# A helical minibinder against an ABM domain-containing protein

The starting design was a 91-residue helical minibinder, set against an ABM domain-containing protein from the Terrabacteria group.

Target: MSVVKINAIHVPEGKGPELEQASRPVPTRWTPGFEGFQLLRPVKGDDRYFVVTTWATEEDYRNWRDGKAGEHHGGDRRPVATGADLLEFETVEF

Starting design: SPEARSRRLRRRYLRELRRIYRRFLESGGSAEDFARVFREMRRIWRSSRARGVLRPEAAEVAYAMLSIVVAIYPEEERFEAVLIFITYVLQ

Predicted structure:
Amino acid sequence: MSVVKINAIHVPEGKGPELEQASRPVPTRWTPGFEGFQLLRPVKGDDRYFVVTTWATEEDYRNWRDGKAGEHHGGDRRPVATGADLLEFETVEF
Amino acid sequence: SPEARSRRLRRRYLRELRRIYRRFLESGGSAEDFARVFREMRRIWRSSRARGVLRPEAAEVAYAMLSIVVAIYPEEERFEAVLIFITYVLQ
Repeated sequence: MSVVKINAIHVPEGKGPELEQASRPVPTRWTPGFEGFQLLRPVKGDDRYFVVTTWATEEDYRNWRDGKAGEHHGGDRRPVATGADLLEFETVEF
Repeated sequence: SPEARSRRLRRRYLRELRRIYRRFLESGGSAEDFARVFREMRRIWRSSRARGVLRPEAAEVAYAMLSIVVAIYPEEERFEAVLIFITYVLQ
């Protein structure tokens, strides 16, 4: 069972192509448990880009988050209400 | 007006971001130098949320931060750097 993390972000009008260029995946990435990346451009229903990452386990995501991203948080680990939303899912296996 | 206040805050934050970028360019580019950039961006982001910066201005501030991330990382590192930025700074 994989976990999916979606960061929904607002992109200024006309800046979508720049985000898309900046988000181009590097072919040889080796992060433990990382399974995939998608950048979803809004079409209807919502005006945000969705940055989608898939991880083998919640722990793999947290190890990456707390290892690389977390080394910059300065000791404050409490979530803060922001303009960016994190949506979290598990994949359903059939 | 809330709109005028939001635009003033945006201008202030963009100035701070330019100073952060300039300081990084003057540094040795160590791991601590990168970490400092992300910590300062997160501080600005949290301040903008707490002070009620409106959505259009907040988007401009976030985009300016993304532009800095793109500029300071070589191409082979940008993808992960962008993910870290979104996860660490914008959340």

Binder helix 4 lay across the target's F37, T53 and W64, with the terminal Q91 hydrogen-bonded to target N7. Helix 3 ran along target residues H10 to L19, and helix 2 reached the target's H72 and V80. Every structure and binding effect described here was computed rather than measured.

## Helix 4 against the target's F37 and W64

The first candidate, R39→T/R49→K/E80→N/V82→M, was predicted to weaken binding, and could not be placed reliably on the target. Both arginines had been peripheral, and V82 had rested on target A22. E80 had hydrogen-bonded to the target's W64 and formed a salt bridge with its K68, which a neutral asparagine could not reproduce.

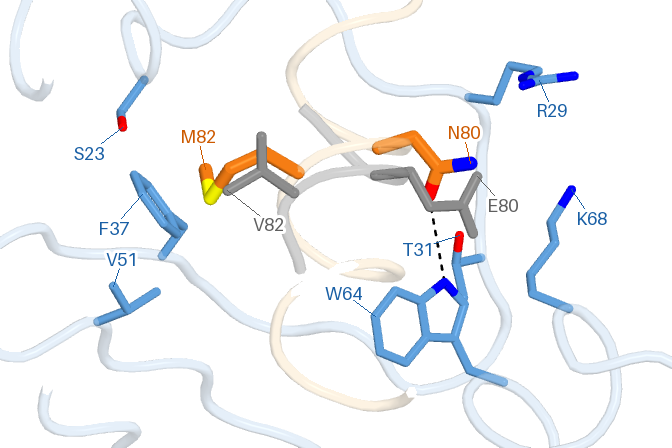
E80→N/V82→M near target S23, F37, W64 and K68, with old side chains gray, new ones orange and target residues blue. In every panel, a dashed line is a polar contact in that particular model; the description keeps to bonds found in a majority of the models.

Applied to the working design, R42→N/F79→Y disfavored binding in the model, leaving the pose uncertain. R42 had only grazed the target, whereas F79 had nestled among its S23, R24, P25 and F37. An added hydroxyl may have been hard to accommodate there.

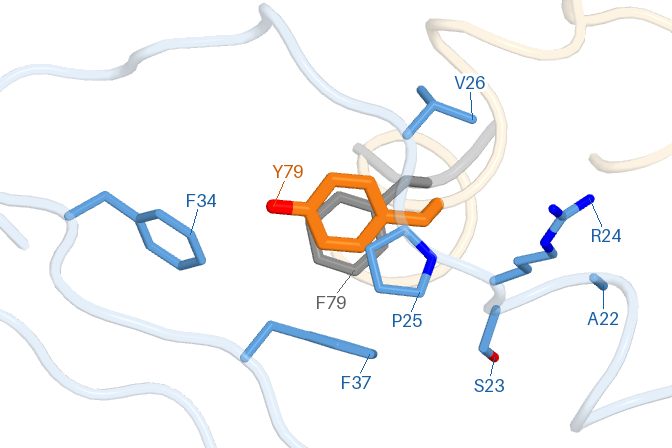
F79→Y beside target S23, R24, P25 and F37.

The Y63→M/E76→P/I86→L/Y88→R variant was a worse predicted binder than the working design, with no dependable pose. It gave up Y63's hydrogen bond to target E18, reshaped the side chain facing target N7 and V51, and removed the ring against target H73. Proline may also have disturbed helix 4.

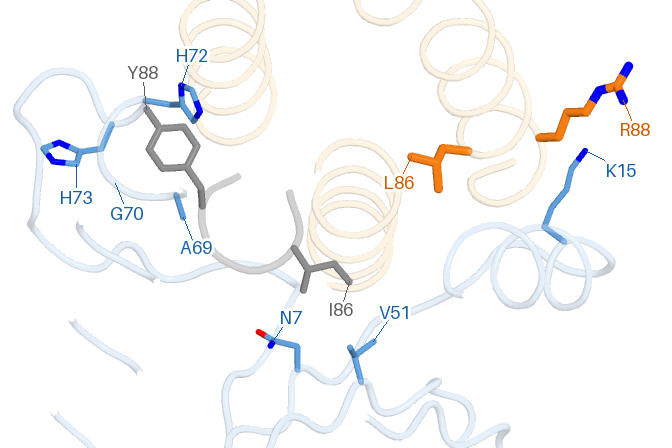
I86→L/Y88→R, laid onto the earlier pose, near target N7, V51 and H73.

With R39→N/E80→Y present, the binder's modelled hold loosened and its placement became doubtful. R39 had merely brushed target G74, so I suspected the bulky, uncharged ring replacing the glutamate between the target's W64 and K68.

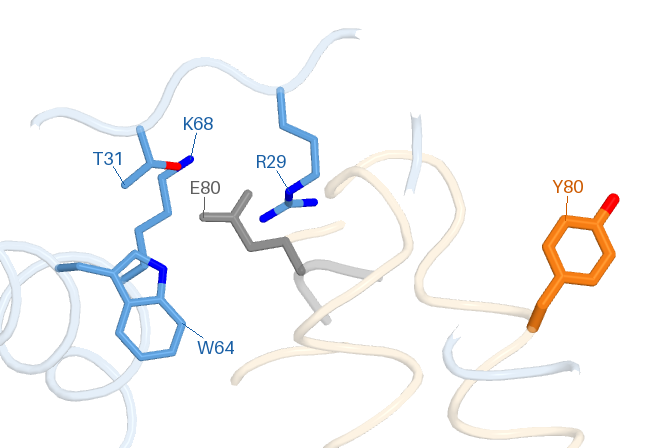
E80→Y, laid onto the earlier pose, near target W64 and K68.

In the E75→Y/L83→F variant, the predicted hold was weaker, and no clear arrangement emerged. E75 had been marginal, but L83 had sat against the target's F37, T53 and W64, where a rigid ring may have been too large.

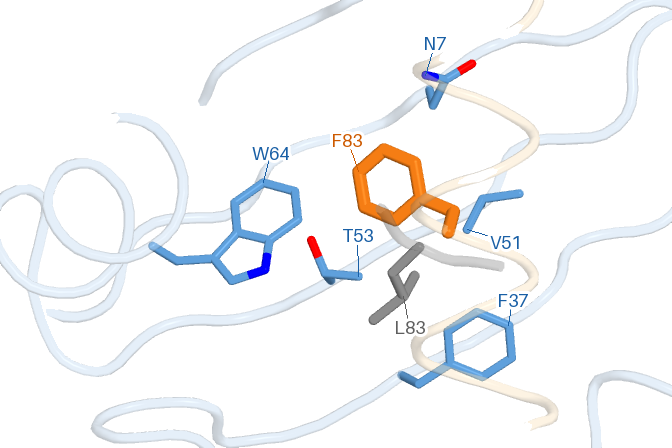
L83→F among target F37, T53 and W64.

Modelled next, R39→K/V70→T/E80→N/L83→S appeared to impair binding, again without a trustworthy pose. R39 and V70 had made little contact. The likelier costs were E80's lost charge and a small, polar serine where leucine had covered the target's aromatic rings.

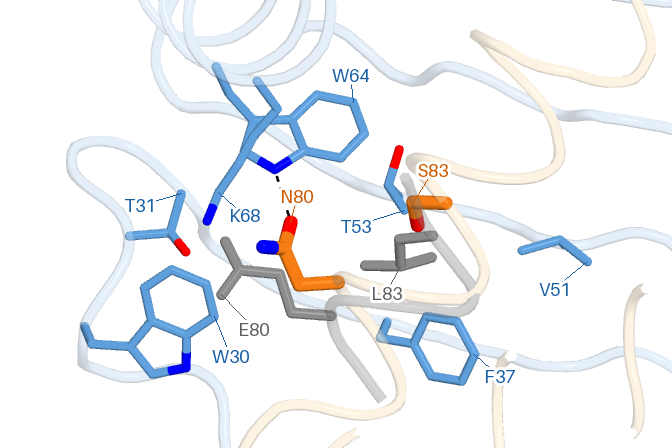
E80→N/L83→S near target F37, T53, W64 and K68.

## The target's K15 helix and the flanks of helix 4

R39→Q/Y63→R was predicted to weaken binding and left the docking unresolved. Y63 had spread over the target's P12, K15 and E18. Arginine could in principle pair with that glutamate, but it also brought positive charge near the lysine and removed the aromatic ring.

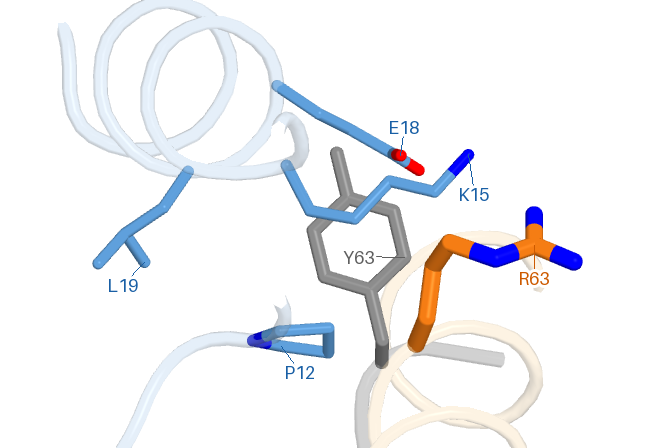
Y63→R beside target P12, K15, E18 and L19.

On the working design, F38→H/R39→E/Y63→L/F79→I was roughly neutral for computed binding and was not kept. Position 38 moved from target H72 to H73, which E39 just grazed. L63 retained the target's K15 and E18 but lost P12 and the hydrogen bond, while I79 retained only P25 and F37. Binder L66 gained target A22, perhaps compensating.

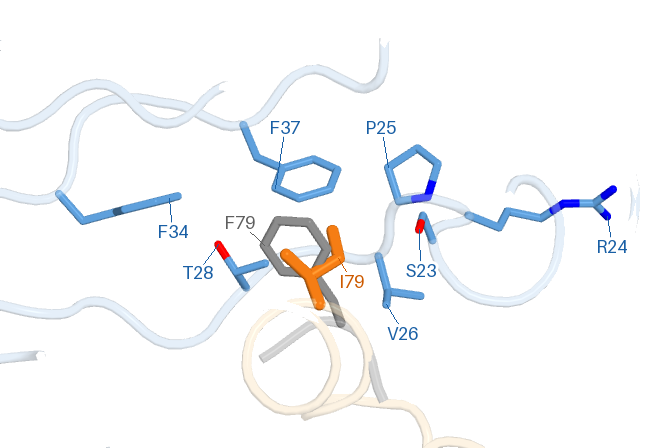
F79→I near target S23, R24, P25 and F37.

The I84→K/Q91→I variant was modelled as a worse binder, with an unreliable pose. I84 had offered a nonpolar surface to the target's W64, K68, A69 and H72, and lysine put a like charge near K68. Isoleucine at 91 lacked the amide for bonding to target N7.

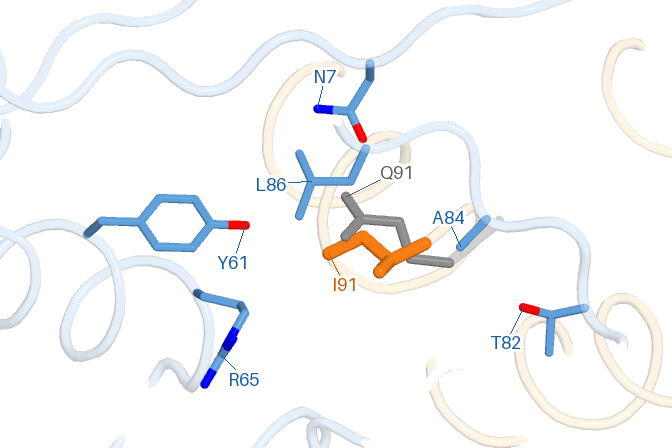
Q91→I near target N7 and L86.

With E60→M/V70→F/F79→E/I84→M, the hold was expected to loosen, and no convincing complex formed in the model. Two marginal positions became larger hydrophobes, the side chain against target W64 changed shape, and a charge replaced the ring beside target P25 and F37. Their effects could not be separated.

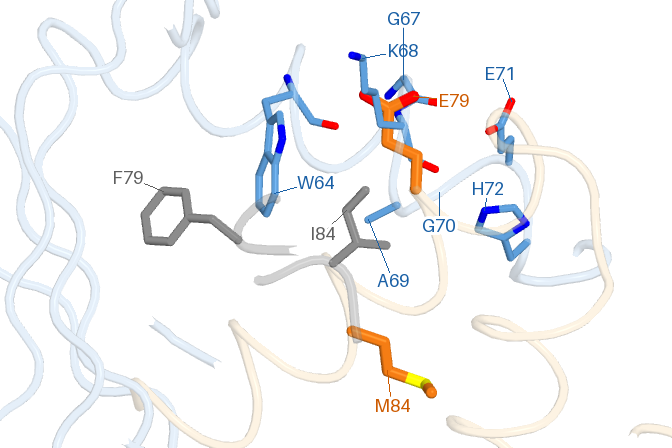
F79→E/I84→M, laid onto the earlier pose, with target W64, K68, A69 and H72.

## Around the target's S23 and W64

In the F79→Q/Y88→M variant, the predicted hold was much stronger, and this became the working design. Q79 kept contact with the target's S23 and F37 and added a hydrogen bond to the S23 backbone, something phenylalanine's ring could not offer. M88 touched target A69 and G70 as well as H73. In helix 2, R42 gained a bond to the backbone of target D76, and W45 reached target G83.

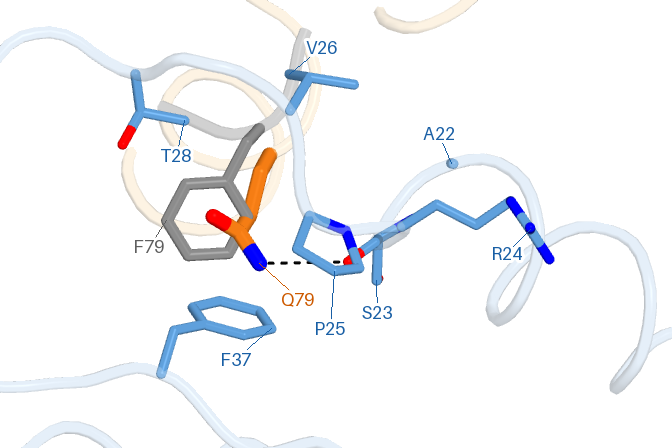
F79→Q beside target S23, P25 and F37.

When R49→K/I84→R was modelled, it appeared to impair binding severely. Position 49 stayed peripheral. R84 bonded to the backbone of target W64 but gave up isoleucine's contacts with A69 and H72. Helix 2 also lost its contact with target H72 and its polar links to D76, which may have outweighed the new bond.

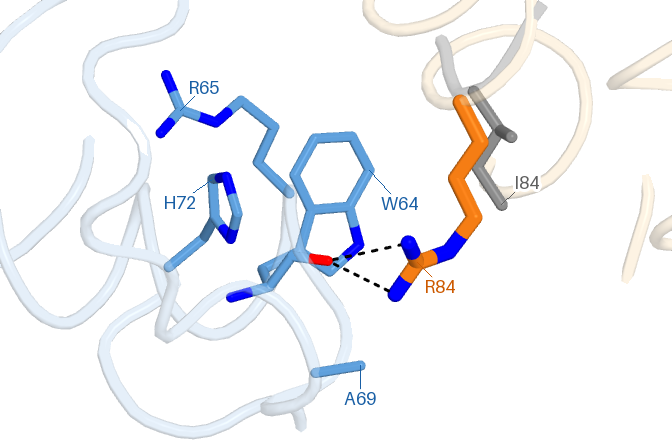
I84→R near target W64, R65, A69 and H72.

Q79→F/I84→R was predicted to weaken binding greatly, leaving no credible pose. Restoring phenylalanine removed the amide that bonded to target S23, but with isoleucine 84 replaced too, neither edit could be blamed alone.

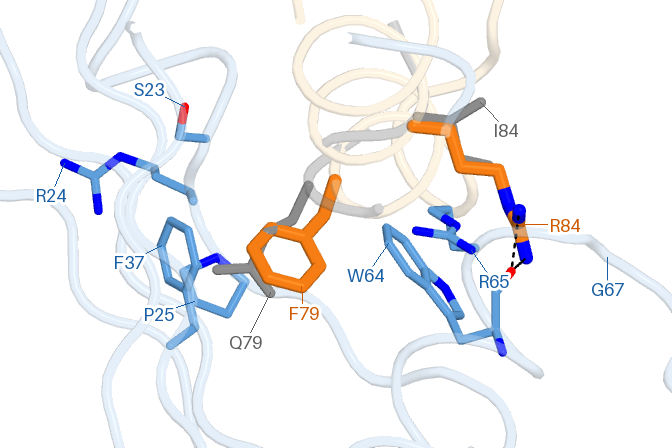
Q79→F/I84→R near target S23, P25, F37 and W64.

Applied to the working design, P56→E/Y63→F/I84→R/M88→Y favored binding in the prediction, and all four edits were carried forward. E56 hydrogen-bonded to target H10, where proline had made no steady contact. F63 gave up the bond to target E18 but added V11 and L19 to its neighbours. Binder S67 now bonded to E18, and R55 engaged the target's H10 and D47.

R84 again bonded to the target's W64 backbone, Y88 only skimmed H73, and helix 2 again lost its links to D76. I inferred that the firmer seating of helix 3 made up for those losses.

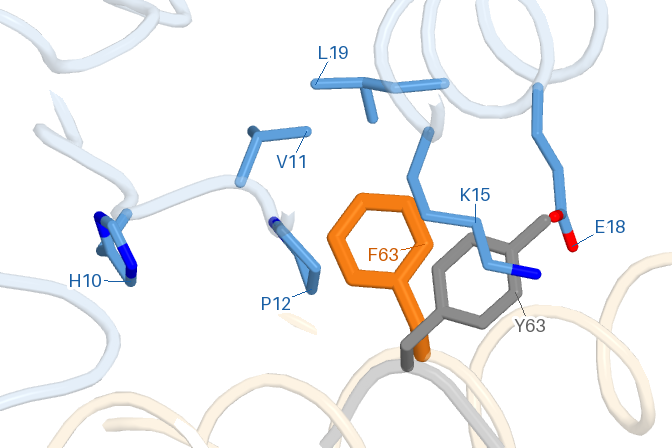
Y63→F among target V11, P12, K15, E18 and L19.

## Along the target's E18, W64 and Y61

The F63→L/R78→Q variant was a worse predicted binder than the working design. Position 78 remained marginal, while L63 kept only the target's K15 and E18, losing V11, P12 and L19. Leucine had been tolerated in an earlier combination, but it covered less than phenylalanine. Binder Q79 also slipped from target S23, R24 and P25.

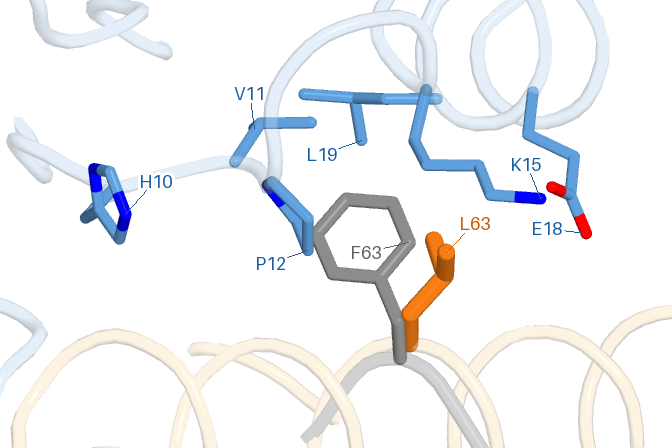
F63→L beside target V11, P12, K15, E18 and L19.

With E60→P/S67→K/R84→E/Y88→N in place, the computed hold loosened. K67 touched target E18 without forming a salt bridge or keeping serine's hydrogen bond. E84 still met target W64 but could not donate a bond to its backbone. P60 and N88 were peripheral, and binder R55 lost its salt bridge to target D47.

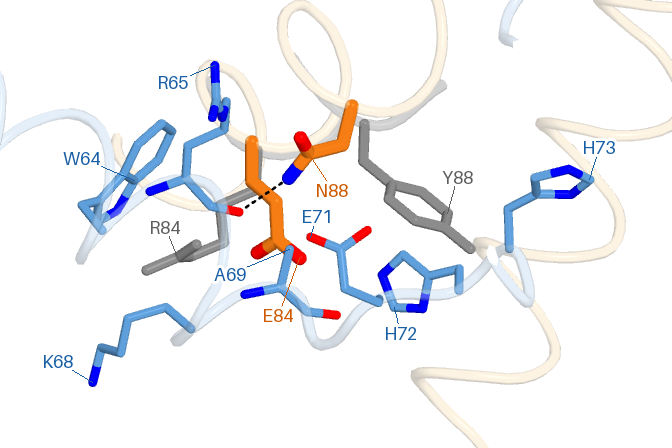
R84→E/Y88→N near target W64, R65, A69 and H73.

In the L66→F/E76→Q/E80→S/L83→M variant, the modelled hold was weaker. F66 added the target's E18 and A22, and Q76 stayed at the edge. S80 appeared too short for the target's W30 and W64, both of which glutamate had reached. M83 kept W64 but traded W30 and T53 for F37, and binder S67 lost its bond to E18.

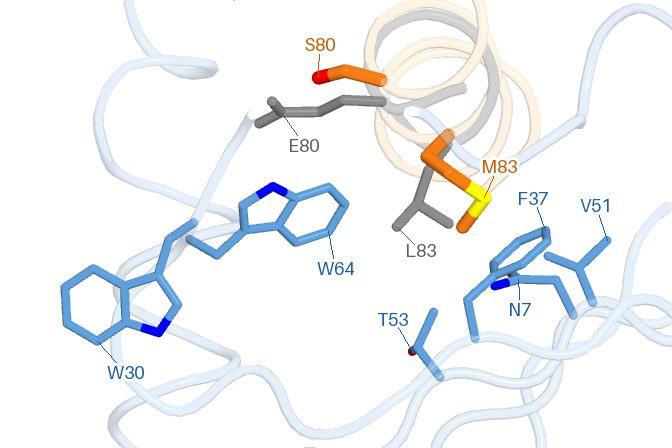
E80→S/L83→M near target W30, F37, T53 and W64.

Modelling V69→I/Q79→F/R84→Y/Y88→R suggested a large impairment of binding, and the binder shifted. I69 made no steady contact. F79 and Y84 forfeited the bonds to the backbones of target S23 and W64, and binder Q91 lost target N7. R88's new bond to the backbone of target R65 apparently did not compensate.

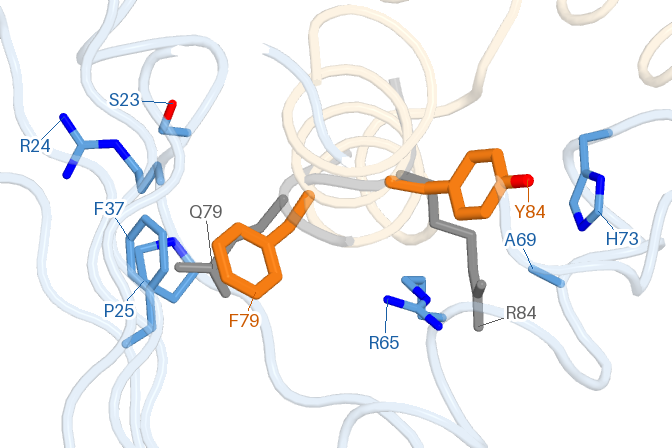
Q79→F/R84→Y near target S23, P25, F37, R65 and A69.

S67→D/T87→N was predicted to improve binding, and both edits were kept. Threonine had simply rested against the target's W64 and R65, whereas N87 hydrogen-bonded to N7 and Y61 while lying against Y61 and W64. D67 replaced a hydrogen bond with a like charge near target E18. That made the asparagine the more plausible benefit, although it was never tried alone.

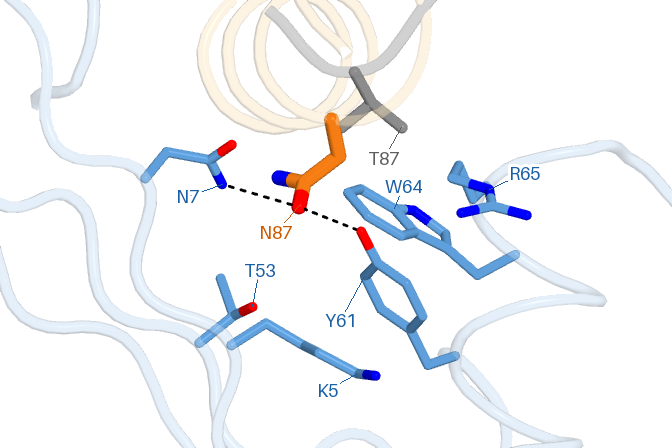
T87→N beside target N7, Y61, W64 and R65.

## The whole interface

That candidate was the best overall, with a confidently modelled interface and far better predicted binding than the start. It carried P56→E/Y63→F/S67→D/F79→Q/I84→R/T87→N, with position 88 back at tyrosine.

Final design: SPEARSRRLRRRYLRELRRIYRRFLESGGSAEDFARVFREMRRIWRSSRARGVLREEAAEVAFAMLDIVVAIYPEEERQEAVLRFINYVLQ

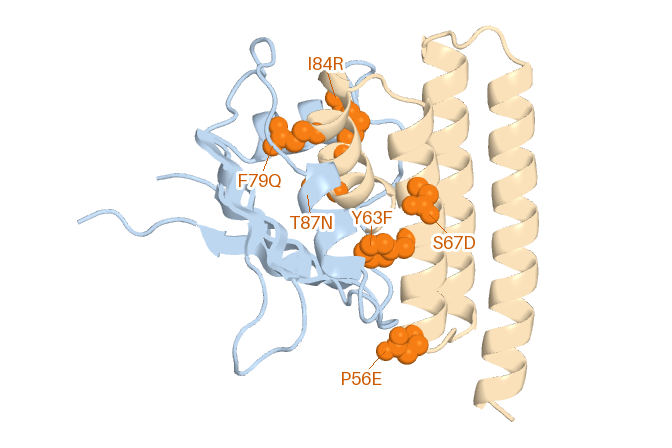
The final complex, with the target pale blue, the binder pale orange and side chains that differ from the start as orange spheres.

The predictions favored a hydrophobic core bordered by hydrogen bonds, carried by helices 3 and 4. On helix 3, that meant phenylalanine at 63 across the target's V11, P12 and L19, leucine at 66, and R55 and E56 engaging target H10. On helix 4, it meant L83 against the target's F37 and W64, I86 on its strands, and E80 bonded to W64. Neutral amides at 79, 87 and 91 suited the target's S23 backbone, Y61 and N7.

The predictions argued against replacing E80 or L83, returning to an aromatic ring at 79, or shrinking F63. Arginine at 84 fared well only alongside the helix 3 edits, and aspartate at 67 may have been merely tolerated beside target E18. Because edits always came in groups, each of these preferences remained an inference.